The target is a STAS/SEC14 domain-containing protein from Geobacter sulfurreducens.

Target sequence: MNYTHEFDEASGICTIRVTGVFRRPEDSDELKRFAADFFTSNGCRLFLIDVSQTELIAGTMPTFYAGTPQGELARVLRQVKTAFVRRSLTEDDHFLETVAVNRGFKLRAFDSIDKAVAWLARGT

Starting minibinder: NAGSSFLSFFNARELGVPPEIFEKMRKRYLRRRRKVSEDDEEALEEVDEELAEELEEELEEYQ

Folding the sequences together gives this model.
Amino acid sequence: MNYTHEFDEASGICTIRVTGVFRRPEDSDELKRFAADFFTSNGCRLFLIDVSQTELIAGTMPTFYAGTPQGELARVLRQVKTAFVRRSLTEDDHFLETVAVNRGFKLRAFDSIDKAVAWLARGT
Amino acid sequence: NAGSSFLSFFNARELGVPPEIFEKMRKRYLRRRRKVSEDDEEALEEVDEELAEELEEELEEYQ
Repeated sequence: MNYTHEFDEASGICTIRVTGVFRRPEDSDELKRFAADFFTSNGCRLFLIDVSQTELIAGTMPTFYAGTPQGELARVLRQVKTAFVRRSLTEDDHFLETVAVNRGFKLRAFDSIDKAVAWLARGT
Repeated sequence: NAGSSFLSFFNARELGVPPEIFEKMRKRYLRRRRKVSEDDEEALEEVDEELAEELEEELEEYQ
């Protein structure tokens, strides 16, 4: 996968635009580490991850990778508000969002950048 | 073949959910959600509420 980032000082939002083929877990781990590093270095707590132009490939052993401990990343990710932007929302998006909110994470999926920006701006 | 990109960013342990519980709840949620019309907001909210309640029960029993 390829990604670019930009930080808008007026809104406080770091936008990460993802392109190419997205593979689990190596590409998701890379984005998580980037976001955690950006939070640590800049104090940024608002992230928009645009995956609307990304081709997605499920990993060959998803259960195996899902067992990897992520304590430090989880600690950081609970301190930030993250909006994902997809071309269209899936049932798995709704499931993950519901689980994440129940577990205390501020995560939501959207089908437009404008909706995501509006949500990130609430309760800044 | 494509999987969910949003689900691909997180693993169960990052959310504080054992992988076996996560997959169990995912299968249950998807089965229930597919039986509800996308236009029926009240029924969709009920599926979400049932998931949240059942997830907490499963996590308590896991300990």

All structures and changes in binding described here were predicted by computer, not measured.

## Positions 9 and 29

Where asparagine stood in place of Phe9 and phenylalanine in place of Tyr29, the binder's predicted affinity fell. Phe9, in the binder's loop, had rested against target Ser28, Leu31, Ile49 and Phe84; asparagine found no steady partner, and the pose shifted. In the first helix, Phe29 kept target His94 and Phe95 and added Thr98. Lost hydrophobic packing at position 9 seemed the likelier cause, though neither substitution was tested alone. The starting design remained the reference, the best so far and the base for the next mutant.

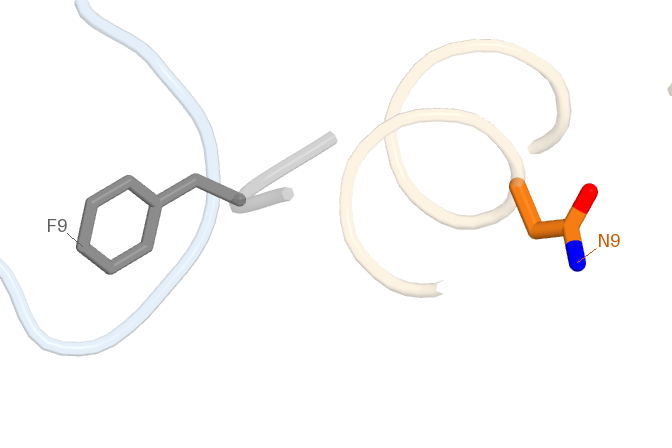
Asparagine in place of Phe9, with the old binder laid onto the new pose: old side chain gray, new one orange, and no target residue (blue in close-ups) near enough to draw. In every panel, a dashed line is a polar contact in that particular model; some don't hold up in repeat predictions, and the text doesn't count them.

## Position 12

With isoleucine in place of Ala12, the modelled binder held the target about as firmly. Alanine had no lasting contact, whereas isoleucine reached from the loop to target Phe64 and Tyr65 and formed a backbone hydrogen bond with Phe64. The extra contact brought no clear benefit, and alanine stayed.

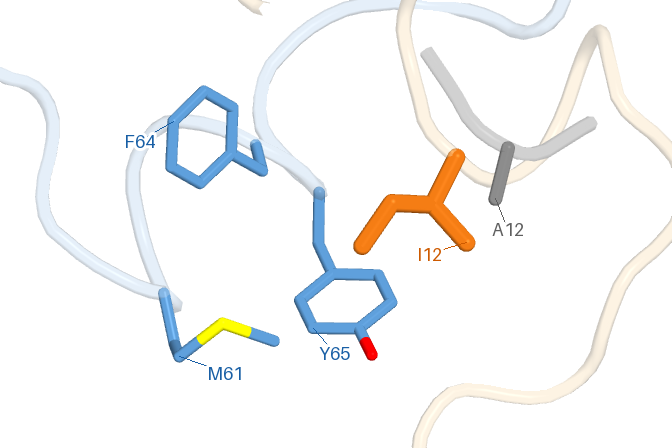
Isoleucine in place of Ala12, with target Met61, Phe64 and Tyr65.

## Positions 3 and 10

After leucine went in place of Gly3 and serine in place of Phe10, the binder was predicted to bind more loosely. Loop position 3 had little contact either way. Phe10 had nestled among target Leu77, Phe84, Leu96 and Leu107, while serine only grazed Arg24 in a shifted pose. Vacating that hydrophobic patch probably hurt, although the pairing left this unproven. Both substitutions were dropped.

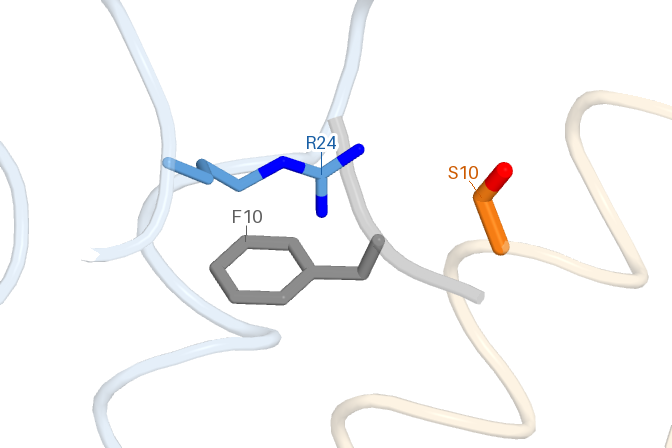
Serine in place of Phe10, with target Arg24 and the old binder laid onto the new pose.

## Position 33

Leucine in place of Arg33 strongly disfavored predicted binding and was discarded. Arginine, in the first helix, had lain against target His94. The mutant could not be placed on the target with confidence, so there were no reliable new contacts to explain the drop.

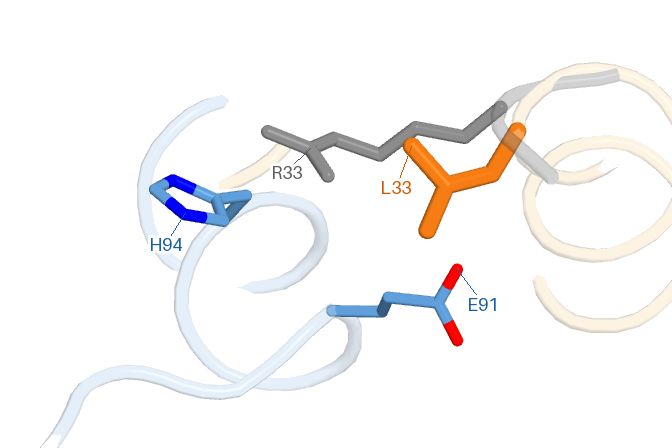
Leucine in place of Arg33, laid onto the earlier pose, with target Glu91 and His94.

## Position 13

Given lysine in place of Arg13, the mutant was expected to roughly equal the reference in binding. Arginine had brushed target Gly67 and Pro69, and lysine brushed Phe64 and Gln70. Keeping the charge at a lightly engaged loop position apparently changed little, and the reference stood.

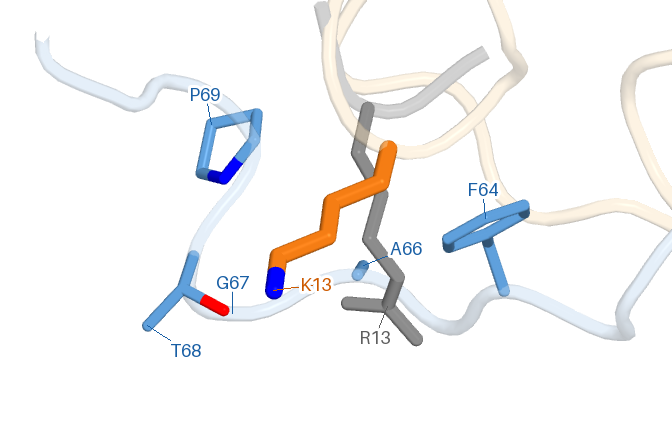
Lysine in place of Arg13, with target Phe64, Gly67 and Pro69.

## Position 6

Where glutamate stood in place of Phe6, computed affinity declined. The loop's phenylalanine had contacted target Phe84, Asp93, Leu96, Glu97 and Ala109; glutamate met Val51 and Arg86 instead. A negative charge likely suited neither the hydrophobic residues nor the acidic ones at the original site, and it was not kept.

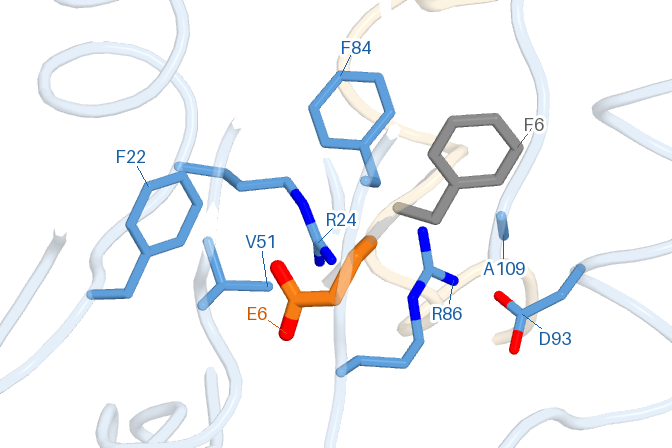
Glutamate in place of Phe6, with target Val51, Phe84, Arg86 and Asp93.

## Position 33 again

With serine in place of Arg33, the modelled binder held the target less firmly. Serine lost the contact with target His94 and only skimmed Glu91. Since leucine had also fared poorly, arginine's reach or its positive charge near Glu91 may have mattered. Arginine stayed.

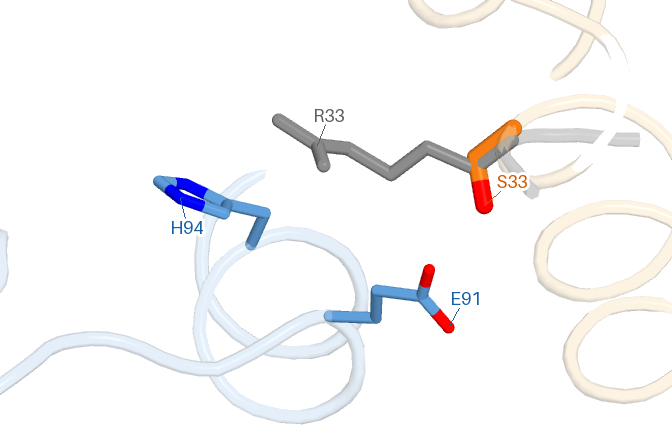
Serine in place of Arg33, with target Glu91 and His94.

## Position 15

After phenylalanine went in place of Leu15, the binder was predicted to bind tighter. Leucine had touched target Ala100 and Phe105, with a backbone hydrogen bond to Arg103. Phenylalanine kept these and also pressed against Leu96, Arg103 and Leu107, while binder Phe22 gained target Phe64 and Val99. The larger ring probably filled this mostly hydrophobic site beside the loop more completely. This mutant became the reference.

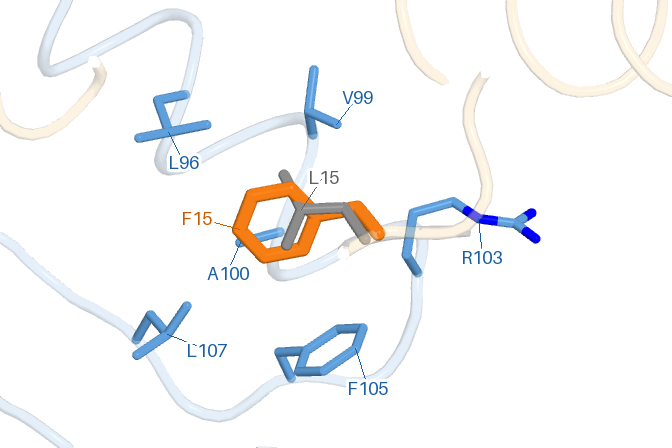
Phenylalanine in place of Leu15, with target Leu96, Ala100, Arg103, Phe105 and Leu107.

## Positions 14 and 48

Aspartate in place of Glu14 and serine in place of Asp48 had a roughly neutral influence on predicted binding. The loop's shorter acid still formed a salt bridge with target Lys32, and serine in the second helix still hydrogen-bonded to Thr98. Preserving both interactions may have explained the tie. Neither substitution was adopted.

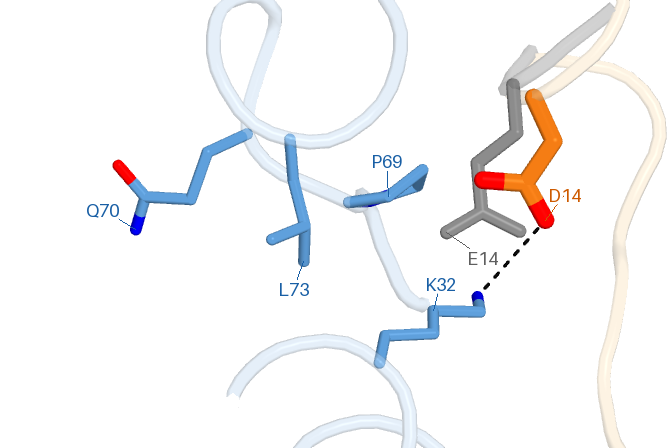
Aspartate in place of Glu14, with target Lys32 and Leu73.

## Position 13 again

Given alanine in place of Arg13, the mutant was expected to bind about as well as the reference. There, arginine lay against target Ala66 and Gln70, whereas alanine only grazed Tyr65. The long, charged side chain thus appeared dispensable, though the reference kept it.

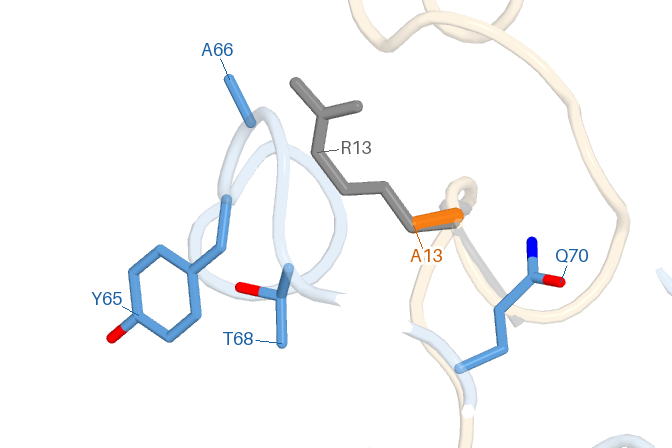
Alanine in place of Arg13, with target Tyr65, Ala66 and Gln70.

## Position 6 again

Where asparagine stood in place of Phe6, predicted affinity fell steeply. Contacts with target Phe84, Leu96, Glu97 and Ala109 vanished, along with a backbone hydrogen bond to Asp93, and the pose moved. Like glutamate, asparagine was rejected; together they suggested that the loop needed a hydrophobic anchor here.

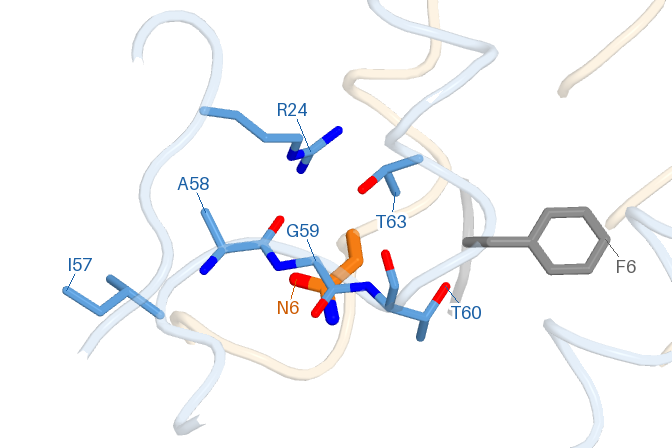
Asparagine in place of Phe6, with target Arg24, Ile57 and Ala58 and the old binder laid onto the new pose.

## Position 30

With asparagine in place of Leu30, the modelled binder held the target about as firmly. This first-helix position still touched target Glu91 and gained hydrogen bonds to Glu91 and Asp92, but binder Arg34 lost its packing against Glu91. Gain and loss may have cancelled, and leucine stayed.

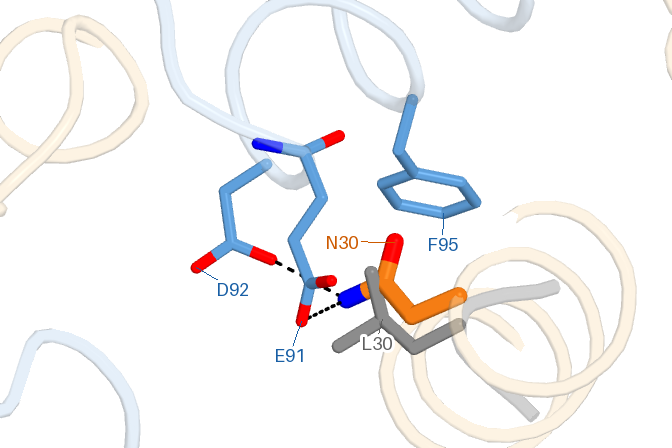
Asparagine in place of Leu30, with target Glu91, Asp92 and Phe95.

## Position 51

After alanine went in place of Leu51, the binder was predicted to bind much as before. Leucine had leaned from the second helix onto target Phe95 and Thr98, while alanine scarcely reached Thr98. Binder Leu55 picked up target Val99, perhaps compensating. The reference was unchanged.

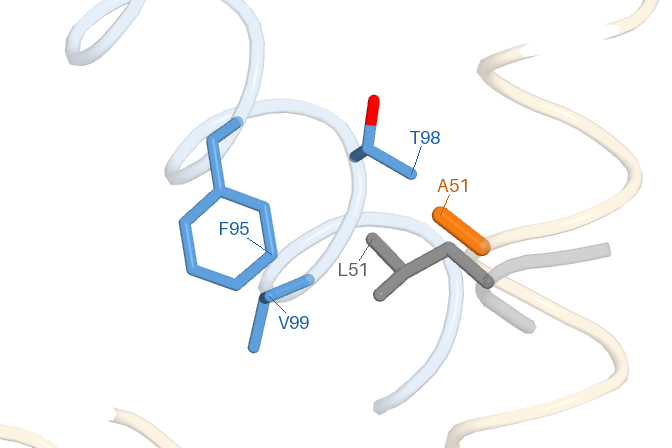
Alanine in place of Leu51, with target Phe95, Thr98 and Val99.

## Position 2

Tyrosine in place of Ala2 had little influence on computed binding and was not kept. Alanine had skimmed target Leu56 and Ala58, and tyrosine skimmed Gly59 and Met61. So near the chain's end, the ring apparently found no pocket.

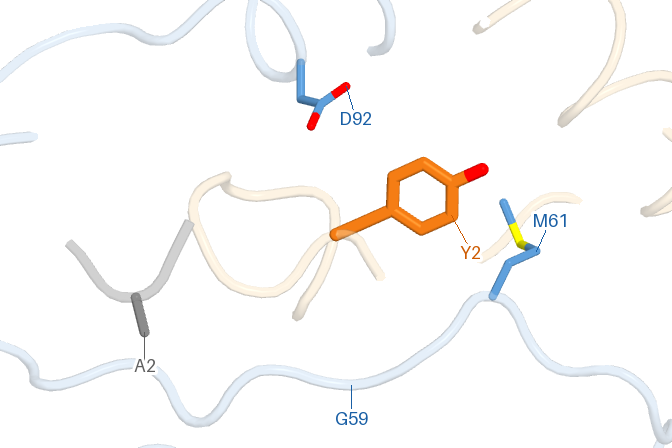
Tyrosine in place of Ala2, with target Gly59, Met61 and Asp92 and the old binder laid onto the new pose.

## Positions 11 and 15

Given phenylalanine in place of Asn11 and tryptophan in place of Phe15, the mutant was expected to fall short of the reference in binding. Previously peripheral, position 11 now met target Lys32, Phe84 and Leu107, while tryptophan gained Val99 but lost Leu107. The pose shifted, and binder Phe6 lost target Leu96 and its hydrogen bond to Asp93. The combined bulk may have displaced the loop. Both substitutions were dropped.

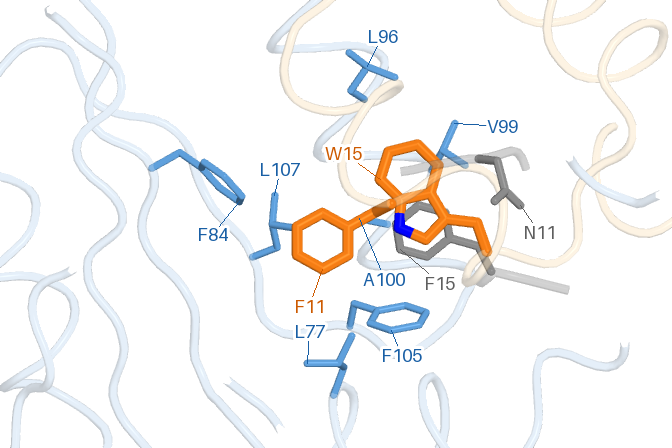
Phenylalanine in place of Asn11 and tryptophan in place of Phe15, with target Phe84, Leu96, Phe105 and Leu107.

## Positions 11 and 29

Where lysine stood in place of Asn11 and phenylalanine in place of Tyr29, predicted affinity dropped sharply. In an altered pose, lysine lay against target Leu96, which binder Phe6 lost, and the loop's backbone hydrogen bonds to target Arg86 and Asp93 broke. Phe29 again added target Thr98. A charge on the hydrophobic patch was a plausible cause, but Phe29 was never tested alone and could not be cleared. Neither was kept.

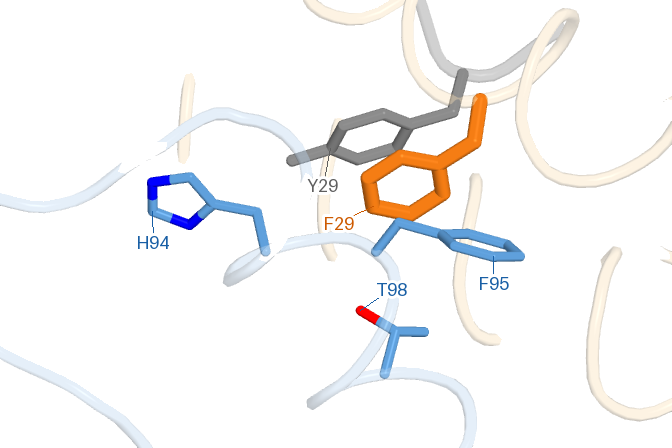
Phenylalanine in place of Tyr29, with target His94, Phe95 and Thr98 and the old binder laid onto the new pose.

## Positions 6 and 8

With leucine in place of Phe6 and alanine in place of Ser8, the modelled binder held the target more firmly. Leucine retained target Phe84, Leu96 and the backbone hydrogen bond to Asp93, trading Glu97 and Ala109 for packing against Arg86 and Asp93. Alanine settled against target Phe22 and Ala58, where serine had made only glancing contacts, and binder Ser4 gained a hydrogen bond to target Arg86. The nonpolar pair may have seated the loop better, though neither could be credited alone. Both entered the reference.

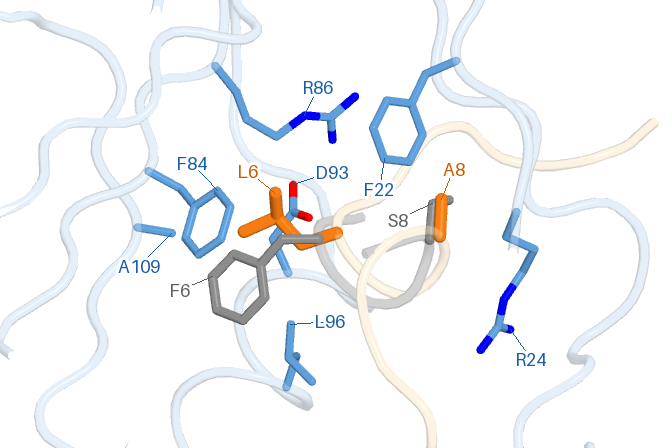
Leucine in place of Phe6 and alanine in place of Ser8, with target Phe22, Phe84, Arg86, Asp93 and Leu96.

## Positions 34 and 59

After methionine went in place of Arg34 and alanine in place of Leu59, the binder was predicted to bind more loosely. The first helix lost its salt bridge to target Glu91, and in the second, alanine hardly reached target Arg103, where leucine had rested. Either loss could have contributed, and both substitutions were rejected.

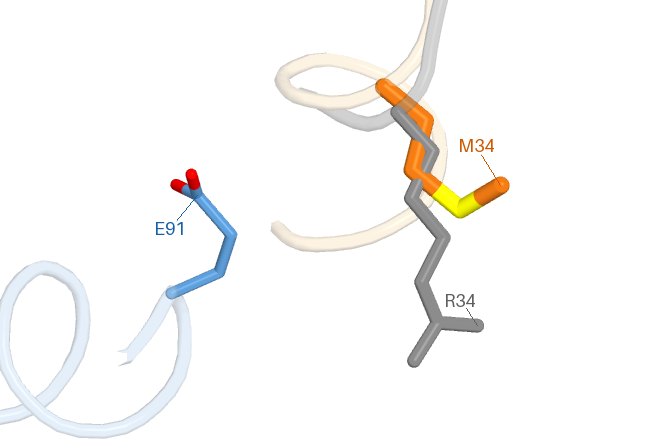
Methionine in place of Arg34, with target Glu91.

## What this target wanted

The best design carried leucine in place of Phe6, alanine in place of Ser8 and phenylalanine in place of Leu15. It was predicted to bind far better than the start, with a confidently modelled interface.

Final sequence: NAGSSLLAFFNAREFGVPPEIFEKMRKRYLRRRRKVSEDDEEALEEVDEELAEELEEELEEYQ

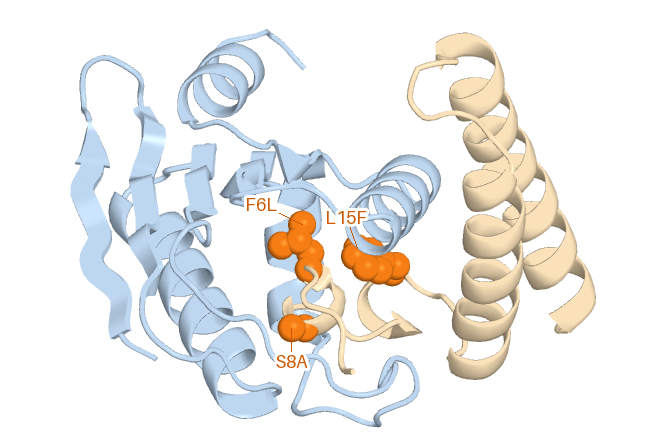
The final complex, with the target pale blue, the binder pale orange and side chains that differ from the start as orange spheres.

The predictions favored hydrophobic loop residues covering the target surface around Phe84, Leu96 and Phe105: leucine at binder position 6 paired with alanine at 8, and phenylalanine at 9, 10 and 15. Around that core, they supported keeping an acid at 14 for target Lys32, tyrosine at 29 for His94 and Phe95, and arginines at 33 and 34 for His94 and Glu91, though of these four only position 33 was tested alone. The substitutions tried at binder positions 2, 12, 13, 30 and 51 made little difference.

The predictions argued against polar residues at 6 and against replacing Arg33. Less certainly, since the evidence came from paired substitutions, they disfavored polar residues at 9 or 10, large ones at 11, tryptophan at 15, and losing Arg34 together with Leu59.